Designing a nanobody against a C4 zinc finger protein

An arginine on a helix stands out at this site, because the starting nanobody meets it with three aromatic residues from two loops. Around it lie an exposed loop tyrosine, short strands and several acidic side chains. The target is a topoisomerase DNA-binding C4 zinc finger domain-containing protein from Eubacteriales, or possibly one domain of it.

Target sequence: MNEFIREGWQDCDNCGKEYLVRKVKYPITDSAHTINCPYCYAIVGKVPKGTDDYDLLTKEEMLRRQEDYNSRPECPECGKKMVIREGYSKFWGCSNFPTCNGSRKIQE

Starting nanobody: QVQLVESGGGLVQPRGSLRLSCAASGFLFKFYHMSWYRQAPGKEREMVSTINPNNGSTNYSDSVKGRFTISRDNAKNTVYLHMNSLKPEDTAVYYCNADDGFDDPWGQGTQVTVSS

This is the structural model for those sequences.
């Protein structure tokens, strides 16, 4: 019998802390596995083989990721956020590379 | 600032082996789903392998199962792809990815060429 994994904010039955469940982008899990509270590591669900996988985040980690995302410059070609890359020196490259080749110099 | 740098690509003979590395910085590496993707000329980028941060569960595309192994070293902030029994169809640029829930950070890629 399949177990449902609900996305969104949820309370841990073991420690009572609120965590976020979000679906990750890759399509299929190879094997069934558990998902665990990011605070206390208690099992909070099971992911069946052949289904989506999930990322479980503390409030602090979610805020850190949001802040990092908000700090990234936008690609001048496509508007998606950029990431640090290294050629012969560091530069901003489009997160949609190689579909998009937008770049920016790193400002001192 | 988030950065991913792939290395270890090169030219290799069929049935050979190669180890790719992806050095990560600027984020709490141990909390991220890390993945390898690849893109051959004229093809769309495809998932090769992923590794779960919570329990170390791994996933592989059918085309690489049994031949490739993903691993991570949280002390070195590095994810690896050990490639064995290489075939010409494995020729591609290999990209490292960290799934952050937004616009995922990606590396610039490392070329793997398996001679025919």
């Amino acid at each position: 019998m399949n177990e449902f994994i609900r996305e969104g904010w949820q309370d841990c039955d073991n420690c009572g802390k609120e965590y976020l469940v979000r679906k990750v982008k890759y399509p299929i899990t190879d094997s069934a596995h558990t998902i665990n509270c990011p605070y206390c590591y208690a099992i909070v669900g099971k992911v069946p083989k052949g289904t989506d996988d999930y990322d479980l985040l503390t409030k602090e980690e979610m805020l850190r990721r949001q802040e990092d995302y908000n700090s990234r410059p936008e690609c001048p070609e496509c508007g998606k956020k950029m990431v640090i890359r290294e050629g012969y020196s560091k530069f901003w490259g489009c997160s949609n590379f190689p579909t998009c080749n937008g770049s920016r110099k790193i400002q001192e | 600032q988030v950065q991913l740098v792939e290395s270890g690509g090169g030219l290799v003979q069929p049935r050979g082996s190669l180890r790719l590395s992806c050095a990560a910085s600027g984020f709490l590496f141990k909390f991220y789903h890390m993945s390898w993707y690849r893109q051959a000329p004229g093809k769309e980028r495809e998932m090769v392998s992923t590794i779960n941060p919570n329990n170390g569960s791994t996933n592989y595309s059918d085309s690489v199962k049994g031949r490739f192994t993903i691993s991570r070293d949280n002390a070195k902030n590095t994810v690896y792809l050990h490639m064995n029994s290489l075939k010409p169809e494995d020729t591609a640029v290999y990209y490292c990815n960290a799934d952050d829930g937004f616009d995922d950070p990606w590396g610039q890629g490392t070329q793997v060429t398996v001679s025919s």

All structures here are predicted, and every effect comes from a computed assessment of the interface rather than a measurement. Numbering is sequential along each chain, with no antibody scheme.

The arginine is target Arg65, approached by the binder's Phe31 and Tyr32 in CDR1 and Phe102 in CDR3. CDR2 lies near target Tyr26, His33 and Asp53, while the framework reaches the strand carrying target Ile84 and Arg85. Each round mutates the binder and is compared with the baseline, the best design so far.

Round 1 pairs Tyr32Leu in CDR1 with Ser57Asn in CDR2, and the modelled interaction gets stronger. Tyr32 lay against target Arg65 and hydrogen-bonded to it, whereas leucine only grazes it, so that bond appears dispensable. Asn57 rests on target His33 as the serine did. The binder's N-terminal residues also find new hydrogen bonds, but the local contacts do not explain the gain or show which mutation supplies it. Both enter the baseline.

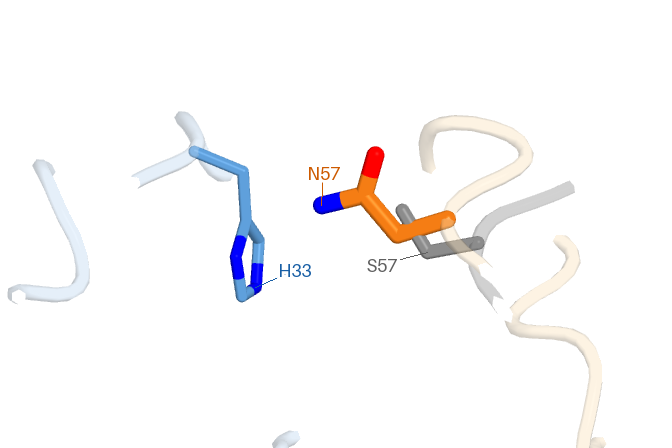
Ser57Asn beside target His33, with the old side chain gray, the new one orange and target residues blue. Dashes in these pictures mark polar contacts in a single prediction; the discussion ignores those that don't recur across predictions.

Round 2 tries His33Gln in CDR1 and Phe102Tyr in CDR3, and predicted affinity is about the same. Gln33 keeps the histidine's contact with target Val24 but drops its hydrogen bond to target Asp53. Tyr102 still sits among target Arg65, Gln66 and Tyr69, though it loses Met62. An aromatic ring seems to suit this helical surface with or without a hydroxyl. Neither mutation is kept.

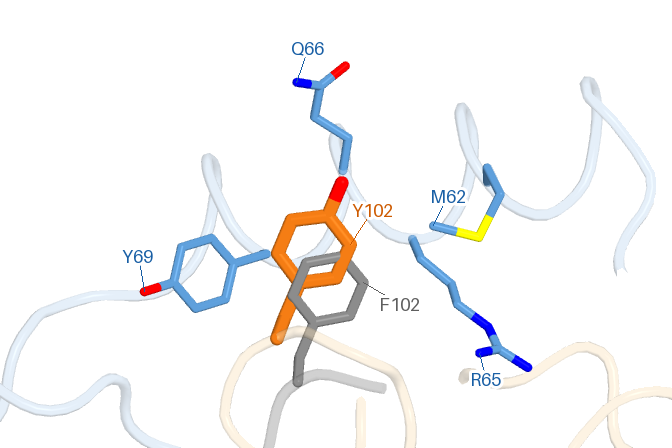
Phe102Tyr with target Met62, Arg65, Gln66 and Tyr69.

With Asn52Ile in CDR2 and Asp104Lys in CDR3, round 3 ranks far worse. Asn52 hydrogen-bonded to target Asp53 and the backbone of Tyr54, which an isoleucine side chain cannot do. Asp104 formed a salt bridge with target Lys25, and lysine would bring like charges together. Either could be damaging, but the model cannot place this binder reliably, so there are no new contacts to interpret. The baseline stands.

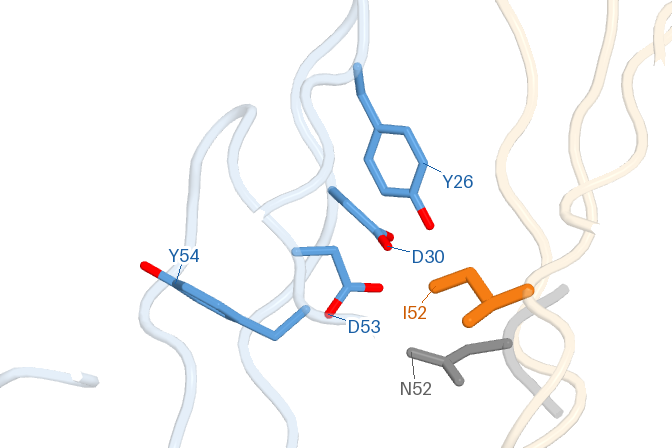
Asn52Ile with target Tyr26, Asp30, Asp53 and Tyr54.

In round 4, Phe31Leu and Ser35Ala, both in CDR1, are computed to be favorable. Leu31 gives up the phenylalanine's contacts with target Leu57 and Thr58, but keeps Glu61 and the backbone hydrogen bond to Arg65. Ala35 stays against target Tyr26 without the serine's hydrogen bond. Elsewhere, binder Phe27 reaches target Arg64 and binder Met47 reaches target Ile28. Smaller side chains may let the nanobody settle more comfortably, though their effects cannot be separated. Both are carried forward.

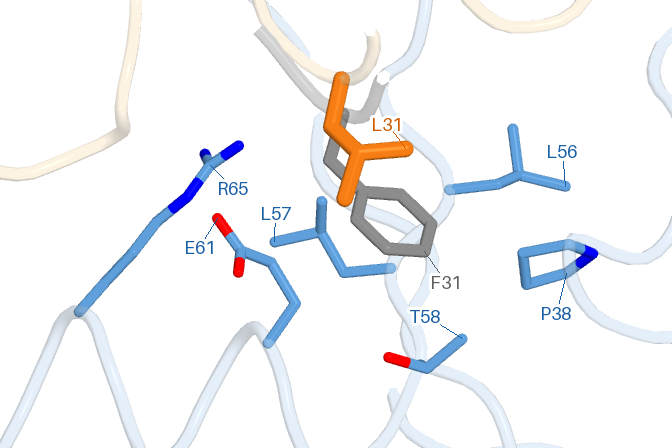
Phe31Leu with target Pro38, Leu56, Leu57, Thr58, Glu61 and Arg65.

Round 5 changes CDR3 with Asp99Glu and Phe102Gln, and predicted affinity is much lower. Glu99 remains near target Val24 and Tyr26 but loses the aspartate's salt bridge to Arg22, despite having the same charge. Gln102 leaves the helical surface that phenylalanine covered and only brushes target Arg22. The whole pose shifts, plausibly because a flexible amide cannot replace the ring, although Glu99 may contribute. Both are dropped.

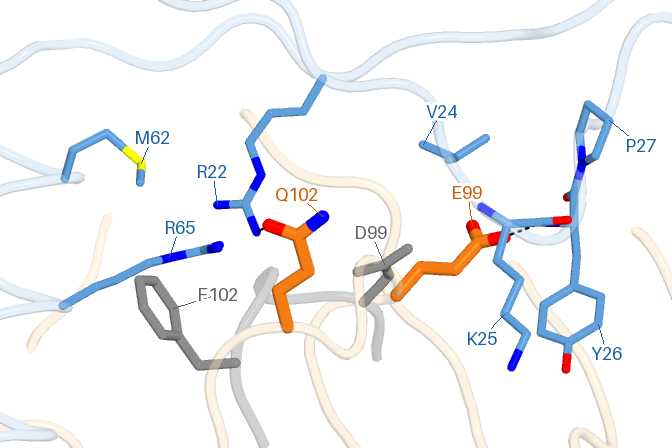
Asp99Glu and Phe102Gln with target Arg22, Val24, Lys25, Tyr26, Pro27, Met62 and Arg65.

Gly101Trp, alone in CDR3 in round 6, makes the modelled interaction much weaker. Glycine hardly reached target Arg22, while tryptophan contacts Leu20, Arg22, Asp55, Leu57 and Met62 and hydrogen-bonds to Asp55. That looks attractive, but binder His33 loses its hold on target Tyr26 and Asp53, and binder Asp99 ends up near the like-charged target Asp55. The bulky ring probably fits only by displacing its neighbors, so glycine stays.

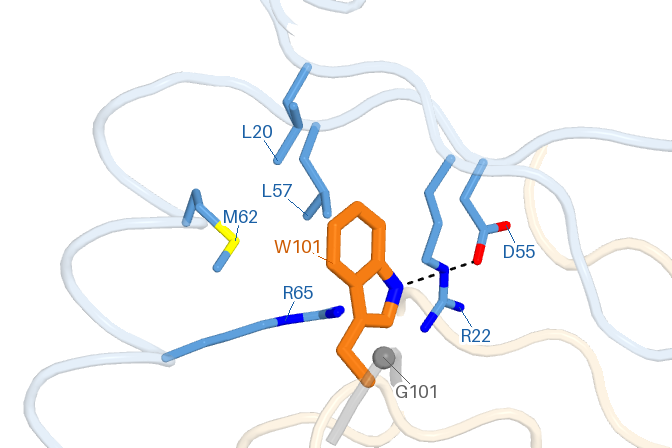
Gly101Trp with target Leu20, Arg22, Asp55, Leu57, Met62 and Arg65.

Round 7 brings Leu32Val in CDR1 and Asn57Met in CDR2, and the ranking is essentially unchanged. Valine, like leucine, makes only glancing contact with target Arg65. Met57 trades the asparagine's hydrogen bond to target His33 for contact with Thr29, while still leaning on the histidine. Both positions seem to allow some variation, and the baseline is retained.

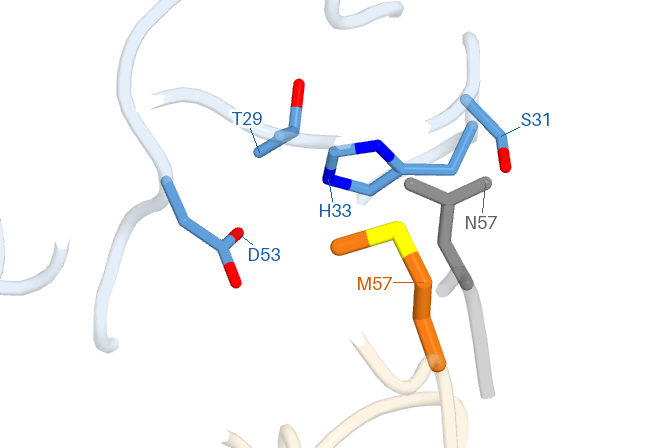
Asn57Met with target Thr29, Ser31, His33 and Asp53.

Leu32Glu and Phe102Tyr, in round 8, are computed to be strongly unfavorable. Glu32 forms no salt bridge with target Arg65 and remains at its fringe. Tyr102 again loses target Met62, and binder Phe27 leaves target Arg64. Since the tyrosine was tolerated in round 2, on an earlier baseline, suspicion falls on an uncompensated charge at position 32, but the pair does not prove it. Neither is adopted.

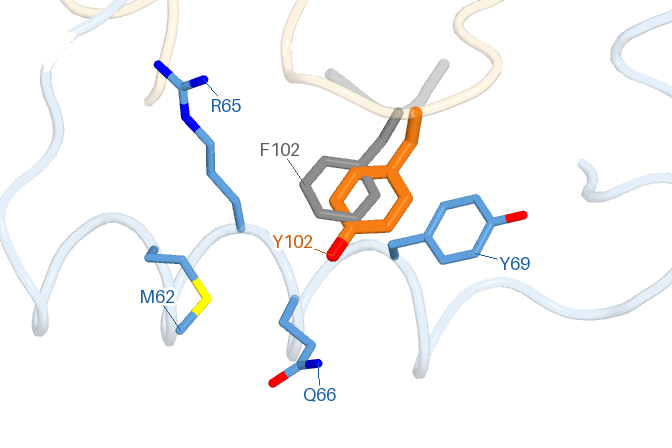
Phe102Tyr with target Met62, Arg65, Gln66 and Tyr69.

Round 9 puts Asn54Ile and Asn55Thr into CDR2, and predicted affinity is lower. Asn54 hydrogen-bonded to the backbone of target Asn36 and touched Leu56, whereas isoleucine finds no lasting contact. Thr55 stays against target His33 but loses the hydrogen bonds to that side chain and to the Thr34 backbone. An exposed strand edge offers polar groups, which asparagine amides seem better able to satisfy. Both asparagines remain.

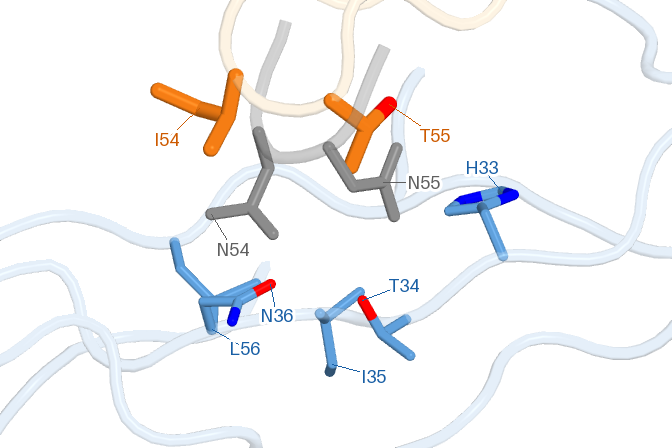
Asn55Thr and Asn54Ile with target His33, Thr34, Ile35, Asn36 and Leu56.

For round 10, Pro53Glu in CDR2 accompanies Phe102Tyr, and the design ranks much worse. Proline sat lightly against target Asp55, and glutamate has no stable partner. Tyr102 now hydrogen-bonds to target Asp68, Arg72 and the helix backbone, but leaves Met62 and Gln66, while binder Leu28 loses target Glu61 and Arg64. Replacing a rigid proline with an acid near an aspartate may unsettle the fit, though the displaced tyrosine could share the cost. The pair is discarded.

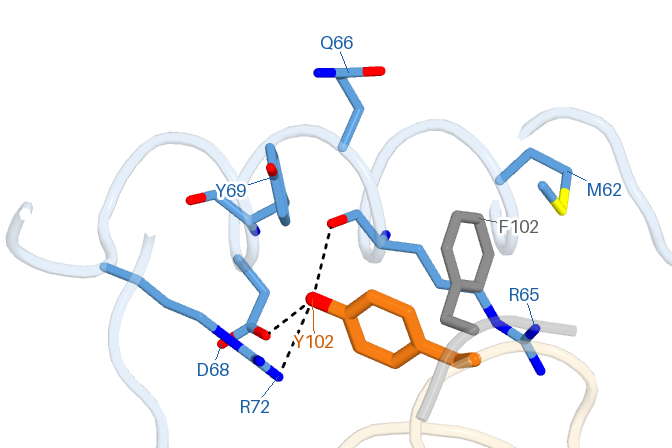
Phe102Tyr with target Met62, Arg65, Gln66, Asp68, Tyr69 and Arg72.

Round 11 makes Asp99Thr and Asp103Leu in CDR3, and the modelled interaction holds roughly steady. Thr99 keeps only target Val24, giving up the Arg22 salt bridge and the hydrogen bonds to Lys25 and Tyr26. Leu103 exchanges a salt bridge with target Arg72 for packing against Tyr69, Arg72 and Val83, and removes a charge close to Asp68. Gains may offset losses, but neither salt bridge appears indispensable. The baseline does not change.

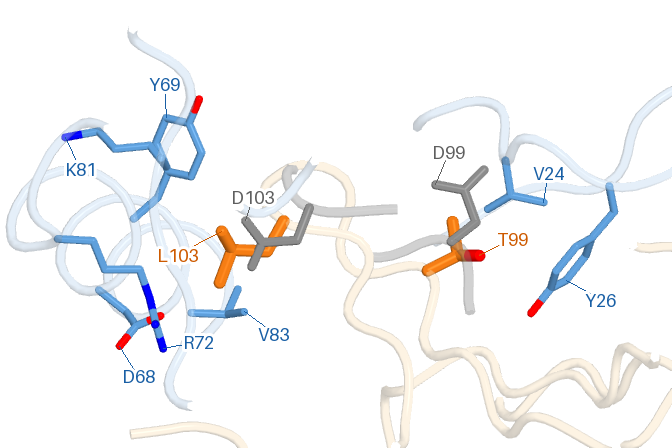
Asp99Thr and Asp103Leu with target Val24, Tyr26, Asp68, Tyr69, Arg72, Lys81 and Val83.

The combination of Leu28Ala in CDR1 and Asp100Ile in CDR3 ranks worse in round 12. Ala28 keeps target Glu61 and adds a backbone hydrogen bond to it, but no longer reaches Arg64. Ile100 loses the aspartate's backbone hydrogen bond to target Arg65 and only skims the nearby arginines. Both loosen their grip on the helix, so either may account for the decline, and neither is kept.

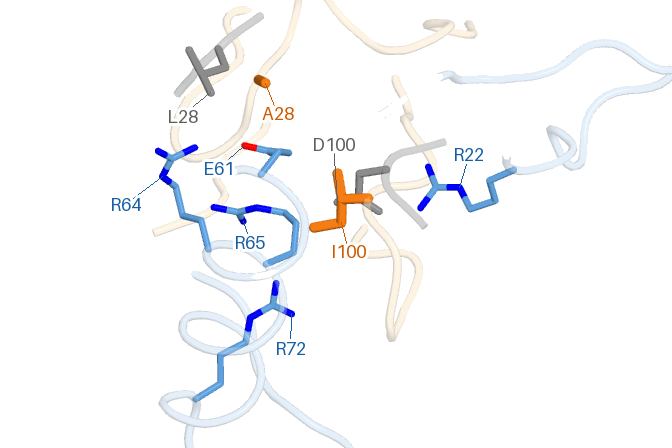
Leu28Ala and Asp100Ile with target Arg22, Glu61, Arg64, Arg65 and Arg72.

Round 13 tests Asn59Arg by itself in CDR2, and it is computed to be unfavorable. Asparagine lay along target Ile28, Thr29 and Asp30, hydrogen-bonding to the Asp30 backbone. Arginine forms salt bridges with target Asp30 and Asp53 and new backbone hydrogen bonds, but loses Thr29 and the original bond. The contacts do not readily explain the result; perhaps the long side chain fits the loop less naturally. Asn59 stays.

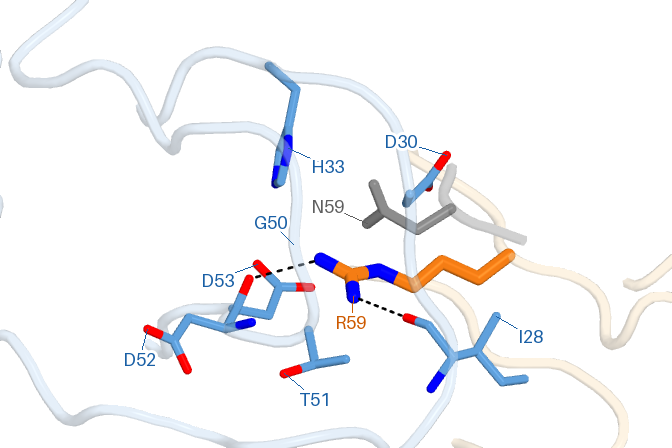
Asn59Arg with target Ile28, Asp30, His33, Gly50, Thr51, Asp52 and Asp53.

In round 14, Ala35Ser in CDR1 and Ala98Gly in CDR3 leave predicted affinity far lower. Ala35 rested on target Tyr26, and Ala98 lightly touched Lys25 and Tyr26. Neither replacement holds a contact, and binder His33 also loses the tyrosine. Serine did reach Tyr26 in an earlier baseline, so the more flexible glycine, or the combination, may be what loosens this patch. Both alanines are retained.

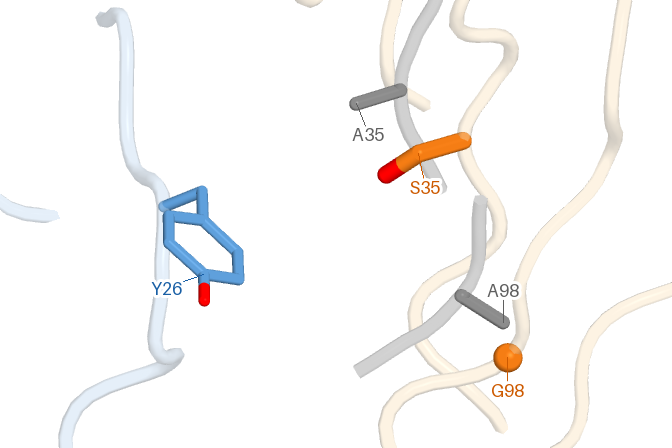
Ala35Ser and Ala98Gly with target Tyr26.

Round 15 combines Asn54Ile with Asn59Leu in CDR2, and the modelled interaction gets much weaker. Ile54 again lets go of target Asn36 and Leu56. Leu59 touches target Pro27 and Asp30, but loses Ile28, Thr29 and the hydrogen bond to the Asp30 backbone. As in round 9, the likely lesson is that hydrocarbon side chains are poor substitutes for amides facing exposed backbone. Neither goes forward.

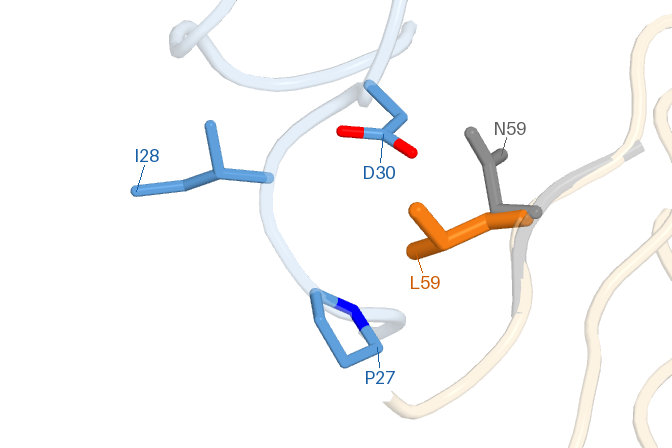
Asn59Leu with target Pro27, Ile28 and Asp30, the old binder laid onto the new pose.

With Asp100Asn alone in CDR3, round 16 gives higher predicted affinity. Asn100 keeps the backbone hydrogen bond to target Arg65 while packing less against it. Elsewhere, binder Val2 pairs its backbone with target Ile84, and binder Asn54 adds a backbone hydrogen bond to target Asn36. The aspartate had no salt bridge in the baseline, so a neutral amide may shed an unneeded charge while preserving a shape and polarity that isoleucine lacked. The mutation joins the baseline.

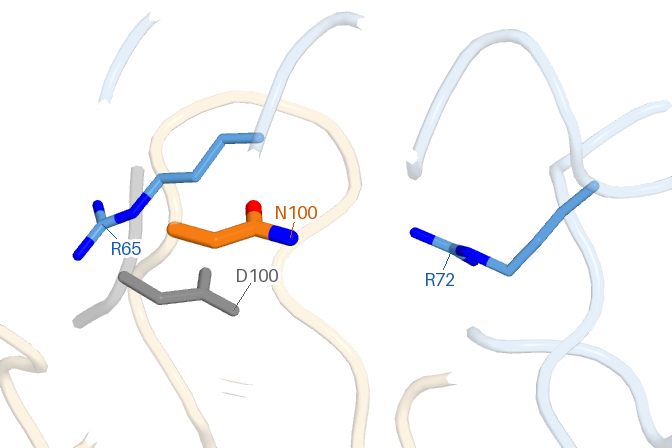
Asp100Asn with target Arg65 and Arg72.

This design is the best of the run, carrying Phe31Leu, Tyr32Leu, Ser35Ala, Ser57Asn and Asp100Asn. It ranks far better than the start, and its interface is predicted with confidence.

Final nanobody: QVQLVESGGGLVQPRGSLRLSCAASGFLFKLLHMAWYRQAPGKEREMVSTINPNNGNTNYSDSVKGRFTISRDNAKNTVYLHMNSLKPEDTAVYYCNADNGFDDPWGQGTQVTVSS

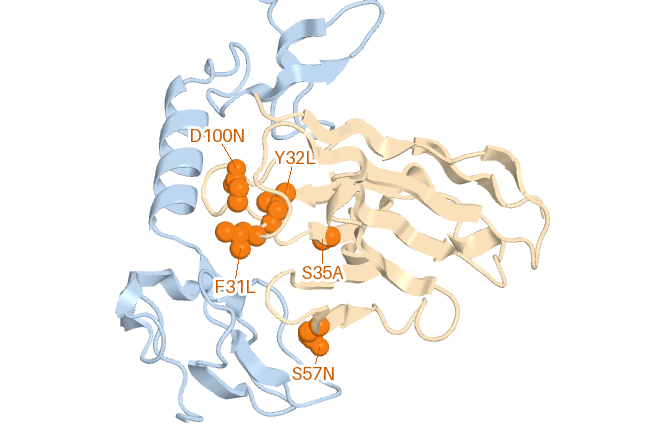
The whole final complex, with the target pale blue, the binder pale orange and the side chains that differ from the start as orange spheres.

Taken together, the predictions favor an aromatic ring at binder position 102 against target Met62, Arg65, Gln66 and Tyr69, with the backbones of Leu31 and a neutral Asn100 holding Arg65. They favor leucine at 28, modest aliphatic side chains at 31 and 32, alanines at 35 and 98 near target Tyr26, and glycine at 101. In CDR2 they favor keeping Pro53 and the asparagines at 52, 54, 55 and 59, which suit the target's polar strands and loop. Binder positions 57, 99 and 103 look more permissive, though much of this evidence comes from paired mutations.

The changes to avoid, on these predictions, are bulk at 101, arginine at 59 and hydrophobic replacements for those asparagines, and probably also acids at 32 or 53 and a positive charge facing target Lys25. Extra contacts and salt bridges do not reliably raise predicted affinity here, and the better designs come from modest side chains that leave the surrounding fit largely intact.